Engineer: The target is a GNAT family acetyltransferase from Eubacteriales: MTERQKNLIEKNLKAFVHNFGSIRIEKEDYGRGFYVFWPAESDSYIQYCYSIEYLDGWLYGCVQGKLRMKFTEKRECELYG

The starting minibinder is: SDAARVARIQELLRLVNAAETPEDKIRYFREMLPLAERVQQSDSEDYRNQGFIYAMFAGGNLEILEAQQ

This is the structural model for those sequences.
């Protein structure tokens, strides 16, 4: 992964690691895509991203999905608890 | 146990990664999803995070694959 690509995803990668822990991203050998391994030591990827932009969006989406679930749980607790 | 559920999920990940047909992938994801959803309810934050990620992976892929069937 190039320095430009690392810089592009830096914000969303930091947010992902904060929420989920360490992740490993490997560029495919003969293409432009990326394999996402989580936890970082996993032998099996959990996501293939066809571009750096897709990878950035995927990282963002994971964090936003978790935040959305957290807000829902908080509202339910406040209403019934 | 959540450790046992995660171990099975990781085996299912290997099977999905190796699968050659959509039918096999659907079968593996259908087993994975309820395991991941159960792990999401863990008392452990680490397990809850694992359950969320695996459920997103399985659920998202199932939605796509089943729409193509």
């Amino acid at each position: 992964m190039t320095e430009r690509q690392k810089n592009l995803i830096e914000k969303n990668l930091k947010a992902f690691v904060h929420n989920f822990g360490s992740i490993r991203i490997e560029k495919e050998d003969y293409g432009r895509g990326f394999y996402v391994f989580w936890p970082a030591e996993s032998d099996s990827y959990i996501q293939y991203c066809y571009s750096i932009e897709y990878l950035d969006g995927w990282l963002y989406g994971c964090v936003q999905g978790k935040l959305r679930m957290k807000f829902t749980e908080k509202r339910e607790c406040e209403l019934y608890g | 146990s959540d450790a046992a559920r995660v171990a099975r999920i990781q085996e299912l990940l290997r099977l999905v990664n190796a699968a050659e047909t959509p039918e096999d992938k659907i079968r593996y994801f259908r087993e994975m999803l309820p395991l991941a959803e159960r792990v999401q309810q863990s008392d452990s934050e680490d397990y809850r995070n694992q359950g969320f990620i695996y459920a997103m992976f399985a659920g998202g892929n199932l939605e796509i694959l089943e729409a193509q069937q």

Analyst: All structures and binding outcomes here are predictions, untested by experiment.

Engineer: The first round is Gln50Glu/Ile53Val in the binder's third helix. Both original residues touch target Trp38, and Ile53 also meets target Phe16, Phe20 and Cys62. What happens?

Analyst: The calculation disfavors the pair, so the parent sequence stays. No reliable pose emerges. Valine may underfill that hydrophobic patch, or glutamate's charge may suit it poorly.

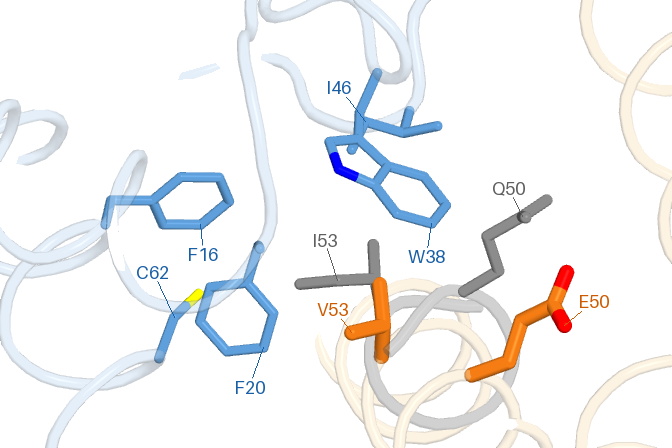
Gln50Glu/Ile53Val by target Phe16, Phe20 and Trp38, with old side chains gray, new ones orange and target residues blue. The close-ups each come from a single predicted structure, whose polar contacts are dashed; the text goes by what most predictions agree on, which may be fewer bonds.

Engineer: And Tyr54Phe/Phe57His? These positions rest on target Trp38 and Ile46, respectively.

Analyst: This is also disfavored, with the binder's placement uncertain. Losing the hydroxyl or putting a polar ring beside target Ile46 could be responsible.

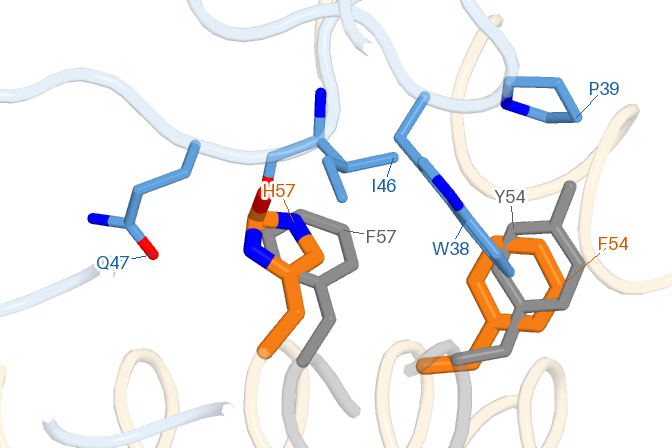
Tyr54Phe/Phe57His near target Trp38 and Ile46.

Engineer: What about Leu13Arg/Gln41His? Binder Leu13, in helix 1, touches target Ile46, while binder Gln41, in helix 2, has no stable partner.

Analyst: The calculation strongly favors it, and it becomes the parent sequence. Arg13 hydrogen-bonds to target Ser42 and Ser44 and the backbones of Trp38 and Ser44, while His41 only grazes target Glu73. Binder Gln40 now meets target Met69, and binder Ile53 leaves target Cys62. Arginine's fit to the polar loop probably explains the gain, though the mutations come together.

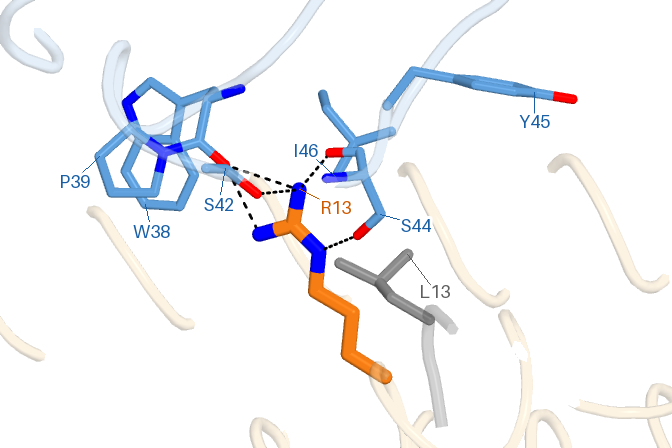
Leu13Arg beside target Trp38, Ser42 and Ser44.

Engineer: How does Tyr54Gln/Met56Glu fare, replacing residues that lie against target Trp38 and Cys62?

Analyst: It is heavily disfavored and yields no dependable pose. These polar side chains probably cover the hydrophobic surface poorly.

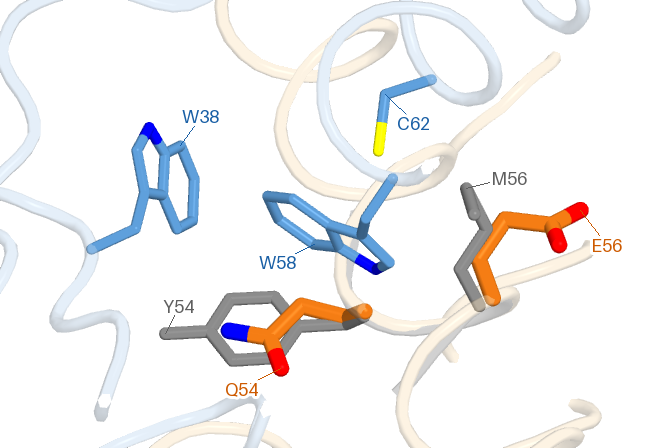
Tyr54Gln/Met56Glu overlaid on the parent pose, near target Trp38 and Cys62.

Engineer: Next is Arg13Tyr/Phe52Tyr. Arg13 bonds to the target loop, and Phe52 sits among target Phe20, Cys62, Gly65, Lys66 and Met69.

Analyst: The calculation disfavors this by a wide margin and cannot place the binder confidently. Tyrosine may fail to replace arginine's hydrogen bonds, or a hydroxyl may crowd position 52.

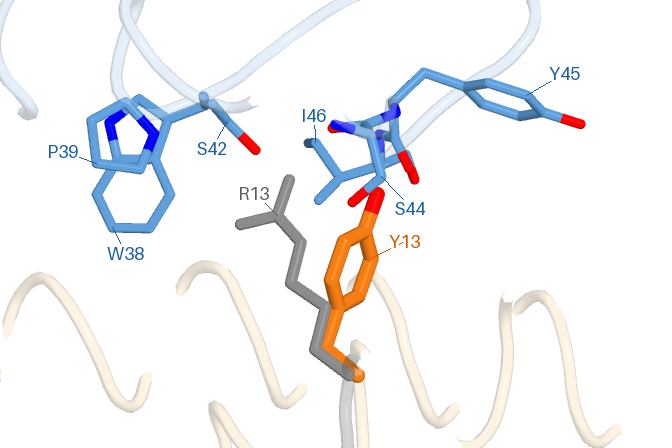
Arg13Tyr overlaid on the parent pose, beside target Ser42 and Ser44.

Engineer: And Asn49Arg/Phe57Glu? Asn49 touches target Phe20 and hydrogen-bonds to target Lys66 and the Asn19 backbone. Phe57 covers target Ile46.

Analyst: It is strongly disfavored, without a trustworthy pose. Arginine could be repelled by target Lys66, and glutamate is probably a poor partner for isoleucine.

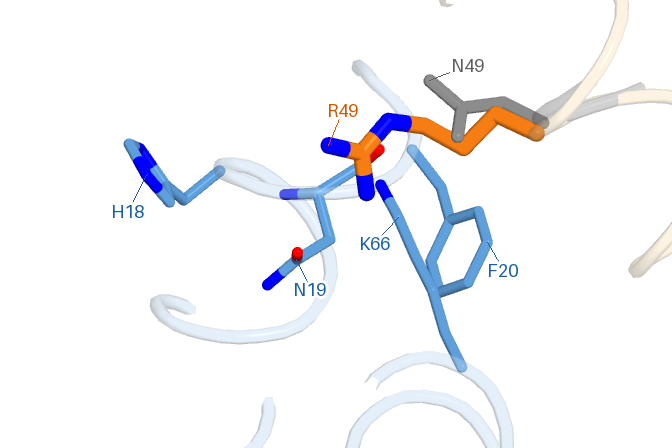
Asn49Arg overlaid on the parent pose, near target Asn19, Phe20 and Lys66.

Engineer: What of Gln50Trp/Tyr54Met, where both original residues contact target Trp38?

Analyst: The pair is sharply disfavored, and its docking is unresolved. Tryptophan may be too bulky, or methionine may not substitute for tyrosine's ring.

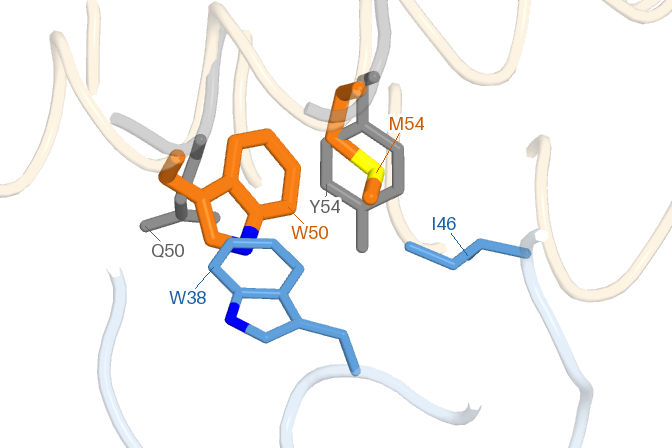
Gln50Trp/Tyr54Met by target Trp38 and Ile46.

Engineer: Then comes Glu45Ile/Gln50Leu. Binder Glu45, also in helix 3, brushes target Lys66, and Gln50 leans on target Trp38.

Analyst: The calculation strongly disfavors it. Leu50 still meets target Trp38, but Ile45 has no lasting contact, and binder Arg13 loses a hydrogen bond to target Ser44. That loss, or removing a negative charge near the lysine, may matter.

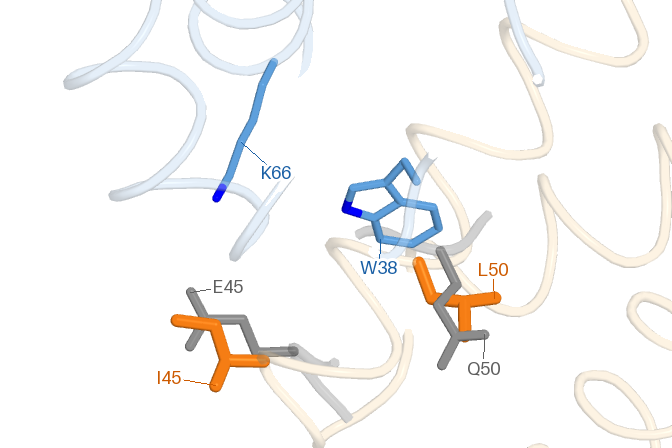
Glu45Ile/Gln50Leu near target Lys66 and Trp38.

Engineer: How about Gln40Ile/Asn49Asp? Gln40 touches target Met69, while Asn49 engages target Asn19, Phe20 and Lys66.

Analyst: This too is heavily disfavored. The contacts with target Met69 and Phe20 persist, and Asp49 forms a salt bridge with target Lys66, but the bond to the target's Asn19 backbone disappears. Aspartate lacks asparagine's hydrogen-bond donor, which may be worth more than the charge pair.

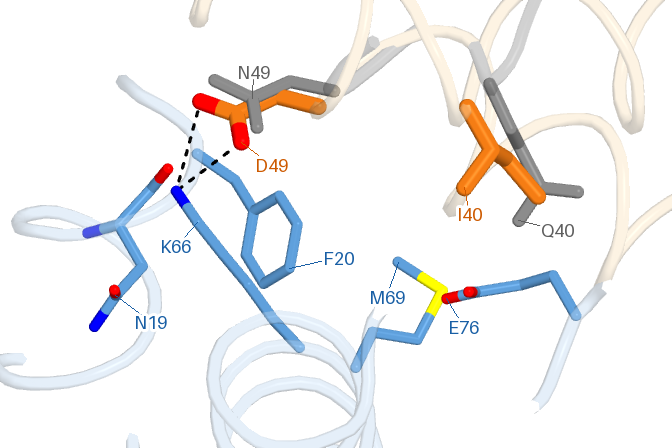
Gln40Ile/Asn49Asp by target Asn19, Lys66 and Met69.

Engineer: And Gln40Glu/Tyr54Trp, at the contacts with target Met69 and Trp38?

Analyst: It is disfavored by a large margin, with no clear pose. The bigger ring may not fit, or the charge may be unwelcome beside methionine.

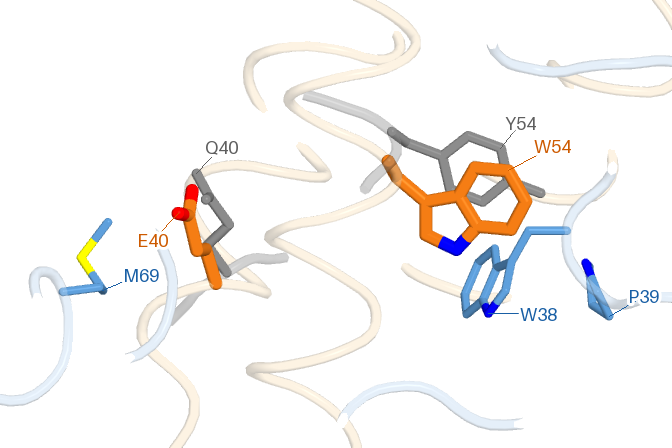
Gln40Glu/Tyr54Trp near target Met69, Trp38 and Pro39.

Engineer: What does Phe52Arg/Phe57Glu do? The first ring occupies the patch around target Phe20 and Met69, and the second covers target Ile46.

Analyst: The calculation sharply disfavors it and finds no reliable arrangement. Burying charges in place of both rings is probably costly.

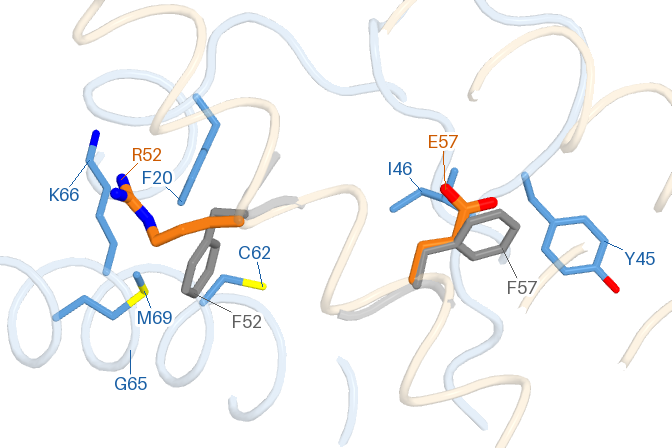
Phe52Arg/Phe57Glu overlaid on the parent pose, by target Phe20, Ile46 and Met69.

Engineer: Consider Arg13Ile/Phe57His. Arg13 bonds to target Trp38, Ser42 and Ser44, and Phe57 meets target Ile46.

Analyst: That is strongly disfavored. Both new residues touch target Ile46, and His57 hydrogen-bonds to its backbone. Binder Asn17 and Ile53 regain target Tyr45 and Cys62, respectively. These additions apparently cannot offset losing arginine's bonds and the phenyl ring.

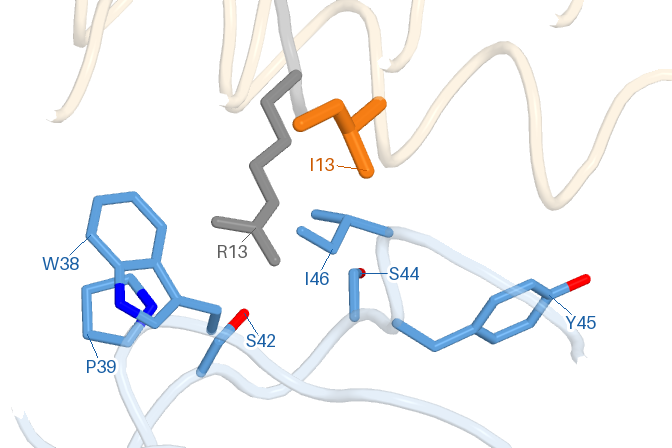
Arg13Ile beside target Ser42, Ser44 and Ile46.

Engineer: What about Gln50Tyr/Gly60Gln? Gln50 touches target Trp38, while Gly60, farther along helix 3, has no regular partner.

Analyst: The calculation favors this pair, and both mutations enter the parent sequence. Tyr50 spans target Trp38 and Pro39, whereas Gln60 only skims target Gln47. Binder Arg13 trades its backbone bonds for a salt bridge with target Asp43 and contact with Ile46, and binder Arg14 also reaches Asp43. Aromatic packing against tryptophan and proline plausibly helps, though tyrosine's share is not isolated.

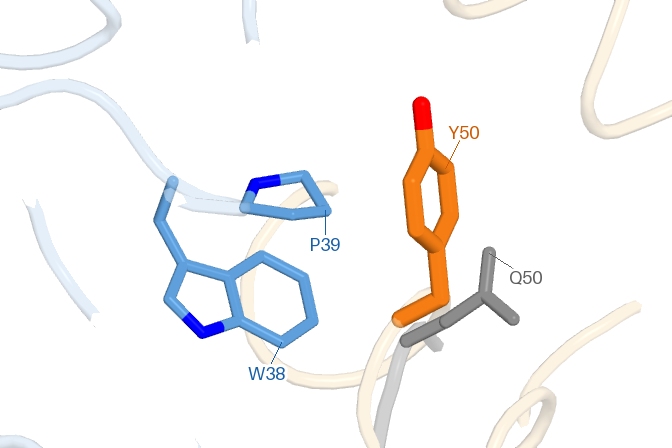
Gln50Tyr by target Trp38 and Pro39.

Engineer: And Phe52Pro/Met56Phe? Phe52 sits in the patch around target Phe20, and Met56 now touches target Trp58 and Cys62.

Analyst: It is heavily disfavored, leaving the pose uncertain. Proline probably distorts helix 3 while removing a ring, and phenylalanine may crowd position 56.

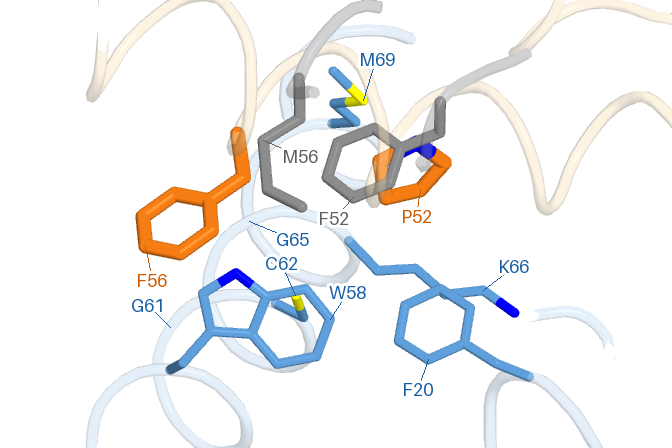
Phe52Pro/Met56Phe near target Phe20, Trp58 and Cys62.

Engineer: Next is Glu45Ser/Ile53Asp. Glu45 grazes target Lys66, and Ile53 nestles among target Phe16, Phe20, Trp38 and Cys62.

Analyst: The calculation strongly disfavors it and offers no dependable placement. An acid buried among aromatic rings is the likelier cause.

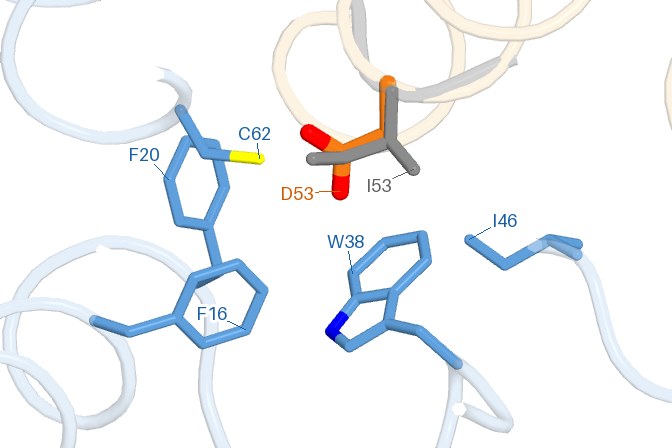
Ile53Asp overlaid on the parent pose, by target Phe16, Phe20 and Trp38.

Engineer: How does Asn49Gln/Tyr54Ile do? Asn49 bonds to target Asn19 and Lys66. Tyr54 now touches target Trp38 and Ile46 and hydrogen-bonds to the former's backbone.

Analyst: It is sharply disfavored, with docking unresolved. Glutamine may be too long for asparagine's bonds, and isoleucine offers neither ring nor hydroxyl.

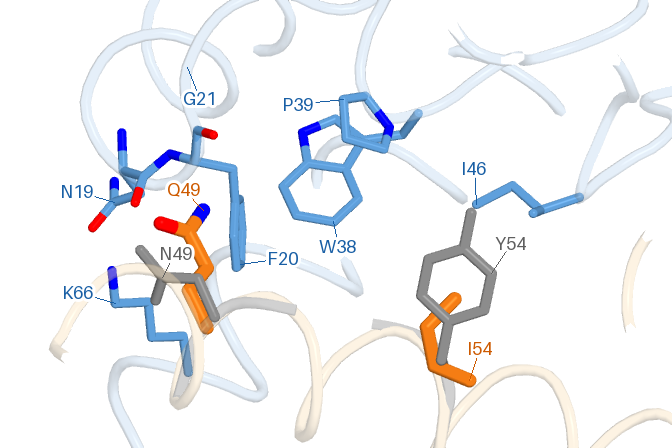
Asn49Gln/Tyr54Ile overlaid on the parent pose, near target Asn19, Trp38 and Lys66.

Engineer: And Arg14Glu/His41Gln? Arg14, in helix 1, forms a salt bridge with target Asp43, while His41 has no consistent contact.

Analyst: This is favored by the calculation and becomes the parent sequence. Glu14 hydrogen-bonds to target Ser44 but sits near the like charge of Asp43, and Gln41 finds no stable partner. Binder Arg13 gains packing against target Ser42 while losing its Asp43 salt bridge and Ser44 hydrogen bond. These contacts do not readily explain the improvement.

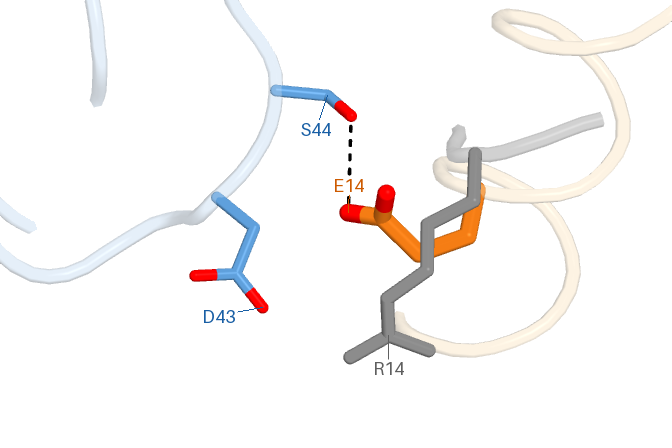
Arg14Glu beside target Asp43 and Ser44.

Engineer: Which design is best overall?

Analyst: The one carrying Leu13Arg/Arg14Glu/Gln50Tyr/Gly60Gln, with position 41 back to glutamine. It is strongly favored over the start and has a confidently predicted interface. Its sequence is: SDAARVARIQELRELVNAAETPEDKIRYFREMLPLAERVQQSDSEDYRNYGFIYAMFAGQNLEILEAQQ

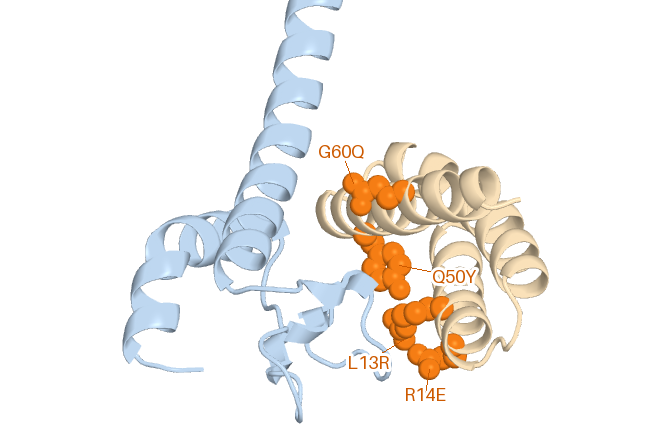
The final complex, with the target pale blue, the binder pale orange and side chains that differ from the start as orange spheres.

Engineer: What does this target want from a binder?

Analyst: The predictions favor a hydrophobic face on helix 3. Binder Phe52 and Ile53 cover the patch around target Phe20, binder Met56 meets target Trp58 and Cys62, and binder Phe57 covers target Ile46. Tyrosines at binder positions 50 and 54 lie against target Trp38.

Around that face, they favor specific polar partners: binder Arg13, and possibly Glu14, for the target loop containing Ser42 and Ser44, binder Asn49 for target Asn19 and Lys66, and binder Glu45 for a salt bridge to that lysine.

They disfavor variants that put charge or proline in the hydrophobic face, or replace binder Arg13, Asn49 or Tyr54, even with similar residues. Because the mutations come in pairs, each single-position preference remains an inference.